# Side-chain replacements in a minibinder for a microvirus protein

The target is the nonstructural protein of Blackfly microvirus SF02.

Target sequence: MKLLMCAVYDSKVSAYSPPIFFRTRGEAVRSFTDACGEEGSHLAKHGSDFRLWLLGHFDDNSGIVVAVSPLEPIIGADEVGPSMGEGDTPSVSLPQFSKRKA

Starting binder: MNAYERFQRMSPEEKRRAWRLSPQIARAASAQRRMYRRRGVSPGRLKAILAFYEAALARYLDELQ

In silico complex, binder last:
């Protein structure tokens, strides 16, 4: 399977986090946005400082790594939810985070 | 119990049934914690990045359910 190698860039430290792999771009975005949506999220509080990047692709059958150059931005923490002045869905209940995912 | 605690409690067989890259998420989180603590980075910034790793790990662990 060809996996996406992703890392978080912290602009105040000028460093990329140790990368992890996702099966799809959607999984990477969902994991990052879920973290931003947590109550008291430090990612959301410092949204302009953190961005998720695609560094490359990894095929877990062959072991081949292909770098993405130039690096591709996926989504910034300040891009999660700020453009949704109306909410994520039309006038319906929001997903509950307690023990159910959306 | 958070996703890191859930993962640490798993047997080797359970970890293999979880997607095989899930252990690397926990290792990346541990590396991040060491790197930031060694550099004196604030706990809040560390928590920000760790929340991403925890969310990613939790999603893969939930697939066992």
């Amino acid at each position: 399977m060809k996996l996406l190698m992703c890392a978080v860039y912290d602009s105040k430290v000028s460093a990329y986090s140790p990368p992890i792999f996702f099966r799809t771009r959607g999984e990477a975005v969902r994991s990052f946005t879920d973290a931003c949506g947590e109550e008291g999220s430090h990612l959301a509080k410092h949204g302009s400082d953190f961005r998720l990047w695609l560094l490359g692709h990894f095929d877990d059958n062959s072991g081949i790594v292909v770098a993405v150059s130039p690096l591709e931005p996926i989504i910034g923490a300040d891009e999660v939810g700020p453009s949704m002045g109306e909410g994520d869905t039309p006038s319906v209940s929001l997903p509950q985070f307690s023990k159910r995912k959306a | 119990m958070n996703a890191y605690e859930r993962f640490q409690r798993m047997s080797p067989e359970e970890k293999r049934r979880a997607w095989r890259l899930s252990p690397q998420i926990a290792r990346a989180a541990s590396a991040q914690r060491r790197m930031y603590r060694r550099r004196g980075v604030s706990p809040g910034r560390l928590k920000a990045i760790l929340a991403f790793y925890e969310a990613a790990l939790a999603r893969y662990l939930d697939e066992l359910q």

Every structure and binding outcome described here is a computational prediction, not a measurement.

## N2T

Binder N2, in the loop before helix 1, has no stable target contact. With threonine there, predicted affinity rises. T2 rests against target D34, while binder Y4 gains contact with target D34, A35 and E38, although binder V41 and Y60 lose contacts. Threonine may help seat the start of helix 1. This candidate becomes the parent, the best design so far and the basis for further replacements.

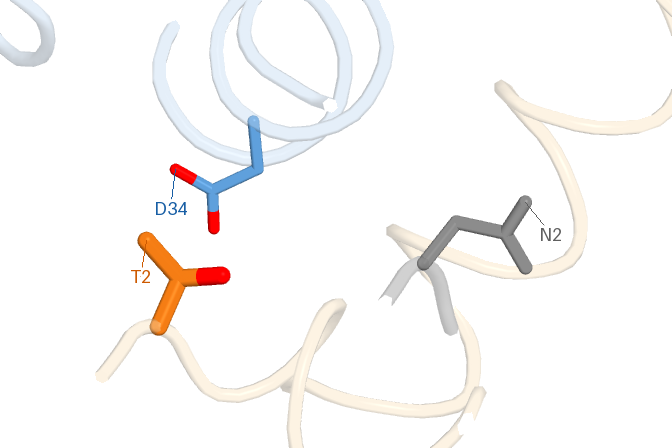
N2T beside target D34, with the old binder overlaid on the new pose: old side chain gray, new one orange, target residues blue. Throughout, dashed lines are the polar contacts of just the one model drawn; a bond that most other predictions lack is treated as absent in the text.

## E5Q/Q8R/E63S

In binder helix 1, E5 has no lasting contact and Q8 grazes target E38. In helix 4, E63 forms a salt bridge with target R23 but lies near the like-charged E27. The candidate far outperforms the parent in silico and succeeds it. Q5 hydrogen-bonds to target E38, R8 forms a salt bridge with it, and S63 makes no consistent contact. Better charge matching is plausible, but no single replacement can take the credit.

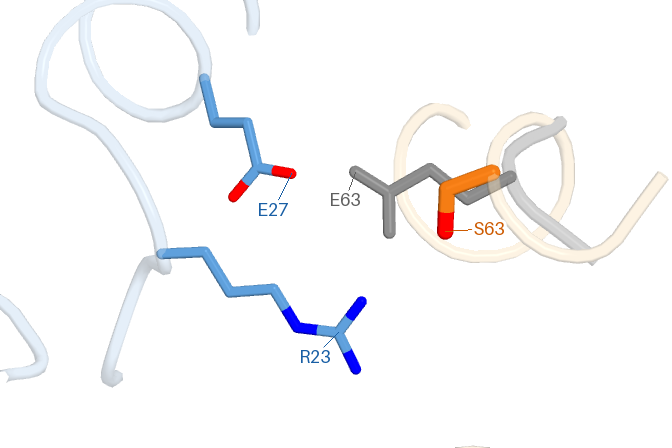
E63S with target R23 and E27.

## Y4K

Binder Y4, in helix 1, lies against target D34, A35 and E38. Lysine makes the candidate rank far worse. K4 forms a salt bridge with target E38 but leaves D34 and A35, and binder R8 loses its own bridge to E38. The broad ring probably offers more than a second positive charge competing for the same partner.

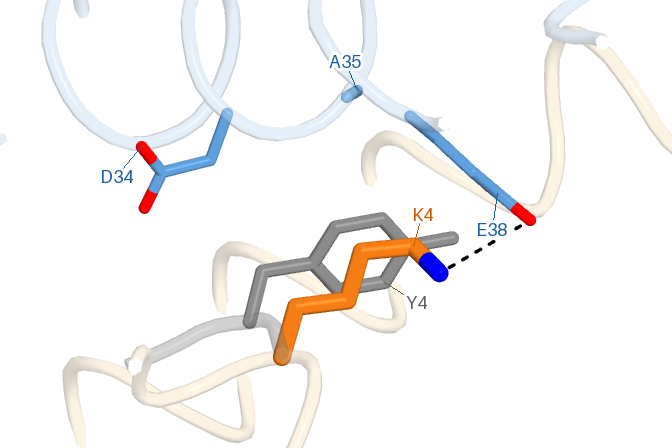
Y4K with target D34, A35 and E38.

## F52L

Binder F52, in helix 4, nestles among target V8, I20, F22, S31, F32 and L52. Predicted affinity falls sharply with leucine. The new side chain reaches only target V8, F32 and A35. Though still hydrophobic, it seems too small to fill this largely nonpolar pocket.

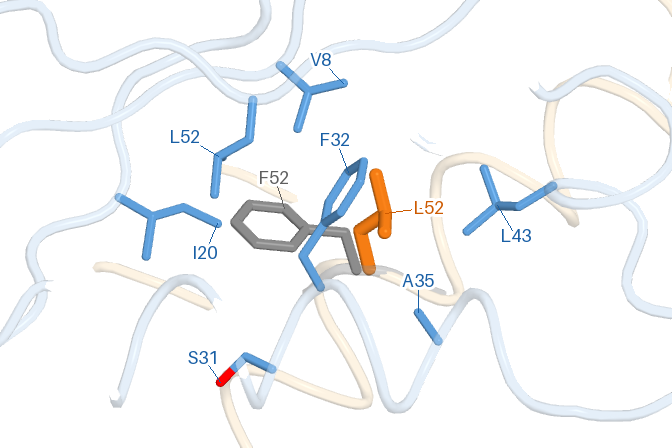
F52L among target V8, I20, S31, F32, A35, L43 and L52.

## K47V/A51S/A55S

Along binder helix 4, K47 touches target H42, A51 brushes A35, and A55 sits against S31 and A35. This candidate underperforms in silico. V47 still meets target H42, S51 skims A35 and L43, and S55 adds a hydrogen bond to the S31 backbone. The contacts do not explain the loss, though serine and valine both generally favor helices less than the residues they replace.

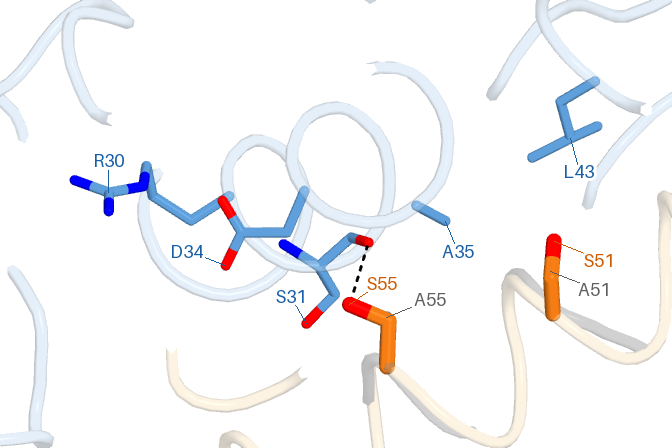
A55S and A51S with target R30, S31, D34, A35 and L43.

## Q5D/Q24V/A28G

Binder Q5 hydrogen-bonds to target E38. In helix 3, Q24 hydrogen-bonds to the backbone of target F21, and A28 touches P18. By the model, the candidate is much less likely to bind, and it cannot be placed reliably. Aspartate could repel E38, valine lacks a hydrogen-bonding side chain, and glycine may loosen the helix; their effects cannot be separated.

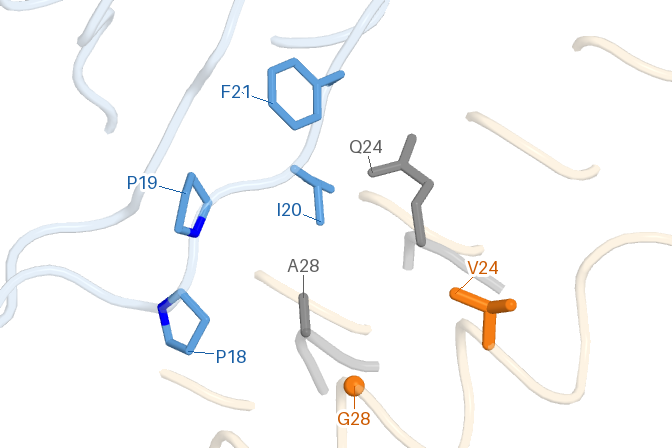
Q24V and A28G overlaid on the parent's pose, with target P18, P19, I20 and F21.

## K47G

Binder K47 leans on target H42. With glycine, predicted affinity is essentially unchanged, and the parent stays. G47 has no persistent target contact, so the lysine's contact appears dispensable. Losing lysine is therefore unlikely, by itself, to explain the K47V/A51S/A55S result.

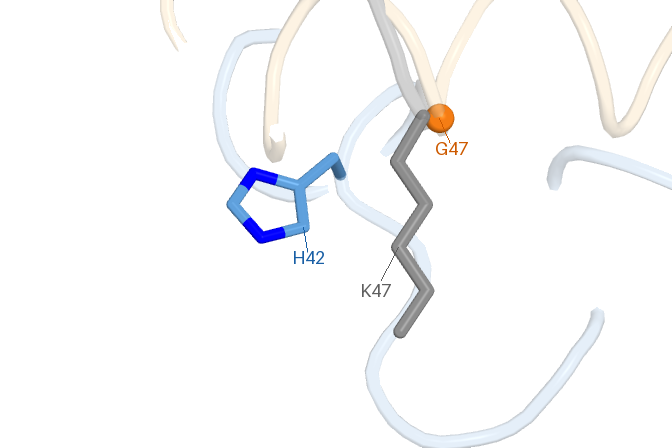
K47G beside target H42.

## R39Y

Binder R39, late in helix 3, contacts target V13. The tyrosine candidate ranks much worse. Y39 still touches V13, while binder V41 loses hold of it. So small a change hardly accounts for the drop, though flexible, positive arginine may suit this target loop better than a rigid ring.

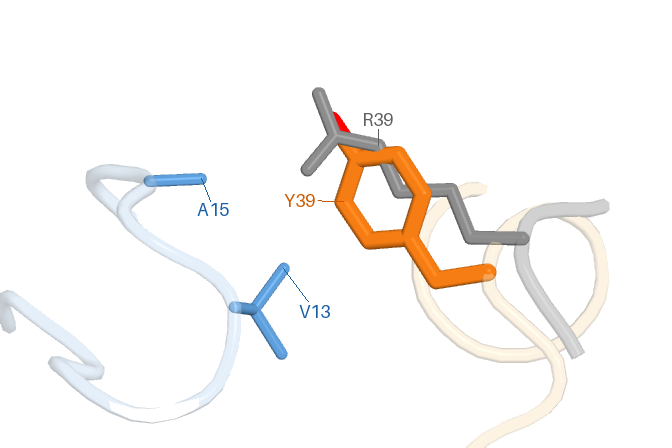
R39Y with target V13 and A15.

## Q24S/R39L/A56V

Binder Q24 bonds to the backbone of target F21, R39 meets V13, and A56, in helix 4, lies against F22. Predicted affinity falls steeply, and no dependable binding arrangement emerges. Serine may be too short to reach the backbone, leucine removes a charge, and valine may crowd F22. Any of these could contribute.

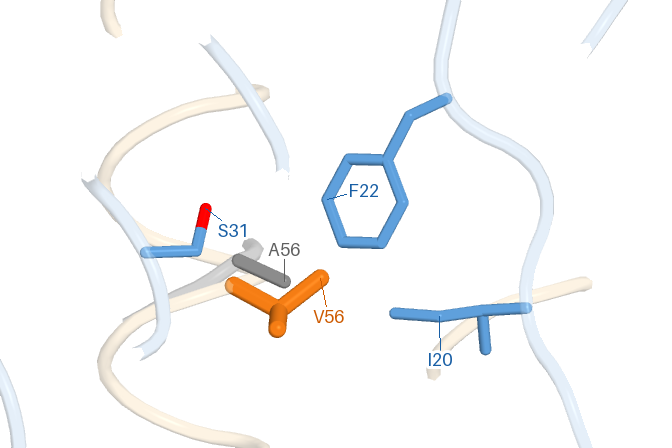
A56V overlaid on the parent's pose, with target I20, F22 and S31.

## R45Y

Binder R45, early in helix 4, forms salt bridges with target D10 and D49 and lies along K12 and F50. Tyrosine leaves the candidate far less likely to bind, by the model. Its position on the target is uncertain, so new contacts cannot be read. A neutral ring presumably cannot stand in for a positive charge between acidic residues.

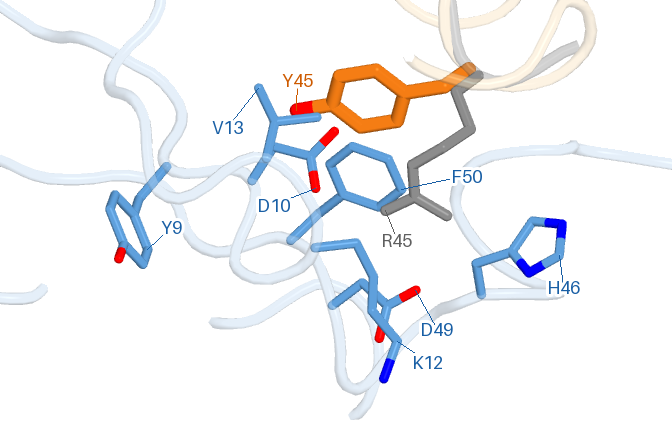
R45Y overlaid on the parent's pose, with target Y9, D10, K12, V13, H46, D49 and F50.

## A28R

Binder A28, in helix 3, sits against target P18. The arginine candidate underperforms heavily in silico, with no trustworthy placement on the target. The helix probably passes too close to the proline to accommodate a long, charged side chain.

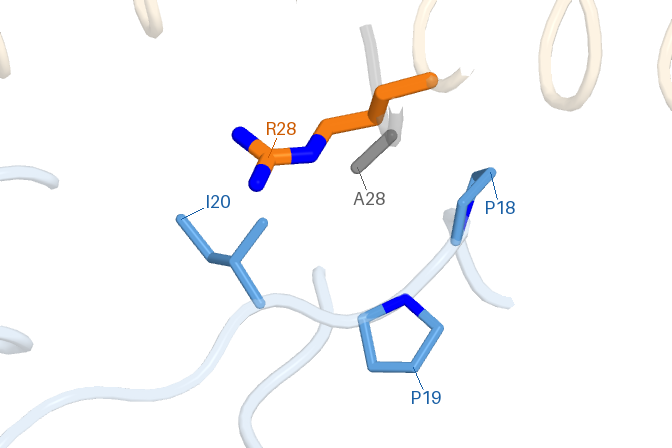
A28R overlaid on the parent's pose, with target P18, P19 and I20.

## R8E/A31Q/Y60H

Binder R8 pairs with target E38, A31 in helix 3 touches P18, and Y60 in helix 4 has no stable contact. Together the replacements rank far worse, and the model settles on no convincing complex. Glutamate would turn attraction to E38 into repulsion, and glutamine might crowd P18, but none of the replacements is tested alone.

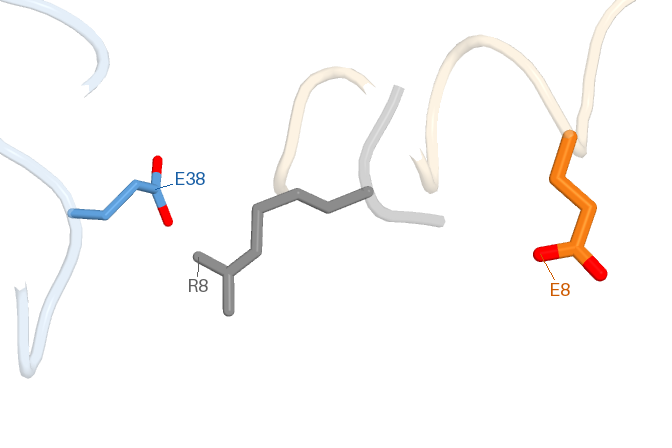
R8E overlaid on the parent's pose, with target E38.

## Y36R

Binder Y36, in helix 3, hydrogen-bonds to target D10 and covers D10 and V13. With arginine, predicted affinity falls a long way. R36 finds no lasting partner despite the nearby aspartate, and binder T2 and Y4 lose contact with target D34. This spot seems to need tyrosine's flat surface and well-placed hydroxyl more than an opposite charge.

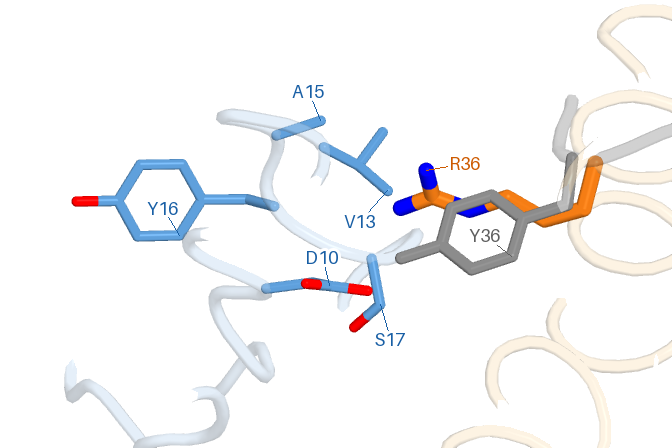
Y36R with target D10, V13, A15, Y16 and S17.

## A51E

Binder A51, in helix 4, makes only glancing contact with target A35. The glutamate candidate outperforms the parent in silico and takes its place. E51 hydrogen-bonds to target S41 and H42, and to the backbone of H42 and L43. Its carboxylate likely caps the exposed backbone NH groups at the start of a short target helix, which alanine cannot do and serine is probably too short to reach.

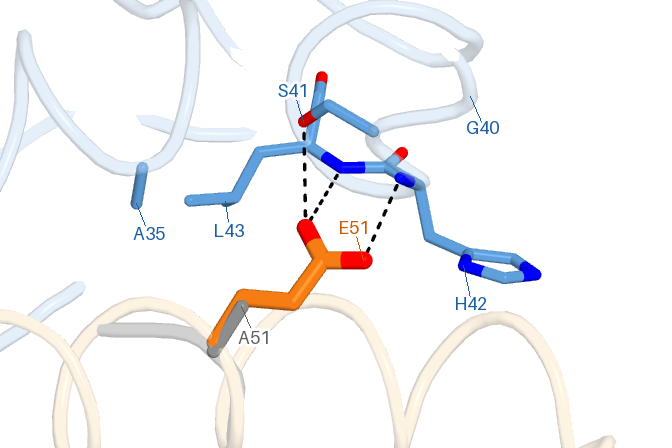
A51E with target A35, G40, S41, H42 and L43.

## Q32E

Binder Q32, in helix 3, rests on target P18. Glutamate makes binding much less likely, by the model. E32 keeps that contact and binder R20 gains a salt bridge to target D60, but binder T2 and Y4 slip off target D34. The local contacts offer no clear explanation, although partly burying a charge beside proline could be costly.

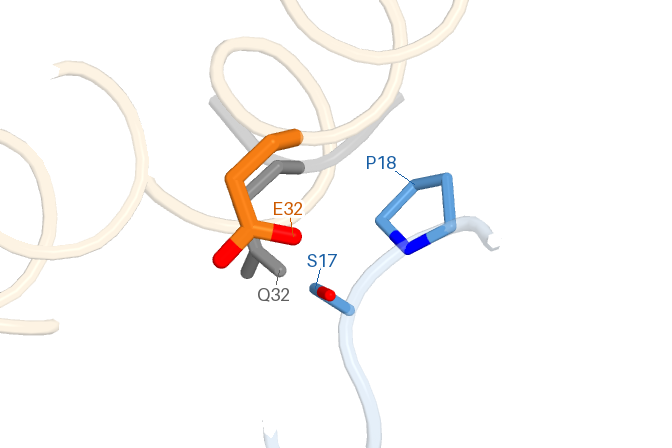
Q32E with target S17 and P18.

## R59A

Binder R59, in helix 4, forms a salt bridge with target D34 and lies against S31 and the like-charged R30. Predicted affinity falls markedly with alanine. A59 only brushes target S31, while binder T2 loses D34 and Q5 and R8 lose their polar links to E38. The arginine's bridge and packing apparently outweigh any repulsion, and may also steady helix 1 on the target.

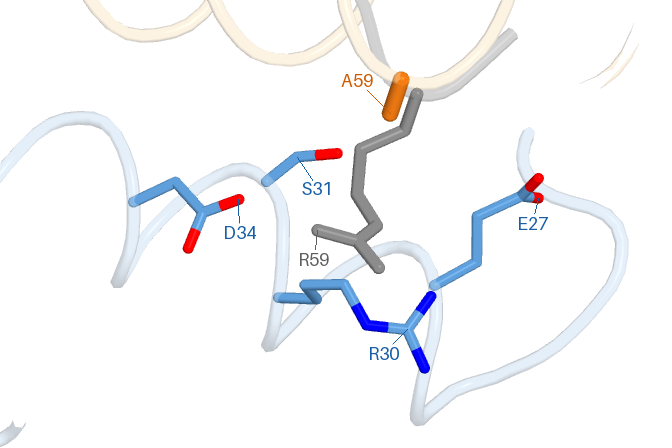
R59A with target E27, R30, S31 and D34.

## The final design

The best design carries N2T/E5Q/Q8R/E63S/A51E. It ranks far better than the starting binder, and its interface is predicted with confidence.

Final binder: MTAYQRFRRMSPEEKRRAWRLSPQIARAASAQRRMYRRRGVSPGRLKAILEFYEAALARYLDSLQ

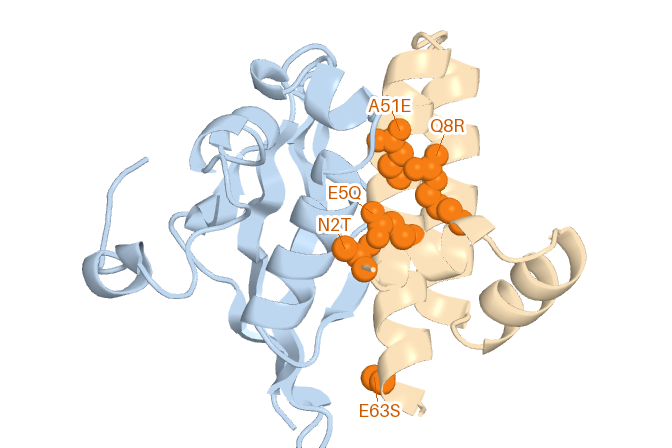
The whole final complex, with the target pale blue, the binder pale orange and side chains that differ from the start as orange spheres.

## What this target wants from a binder

The predictions favor a large aromatic side chain at binder position 52, filling the pocket around target V8, I20, F22 and F32. They also favor tyrosine at binder position 4, over target D34, A35 and E38, and at 36, against target D10 and V13.

Among polar contacts, the model prefers arginine at binder 45 for target D10 and D49, at 59 for D34, and at 39 beside V13. Glutamate at binder 51 suits the start of the target helix at H42 and L43, and threonine at binder 2 is favored beside target D34. Binder Q5 and R8, facing target E38, and S63, which hydrogen-bonds to target R23 in the final model, are supported only as a group. Binder 47 tolerates losing its side chain.

The predictions argue against bulk at binder 28 or a negative charge at 32, both beside target P18. They also discourage shrinking the pocket residue, removing the interface arginines, or trading a well-seated tyrosine for a positive charge merely because an acidic residue is nearby.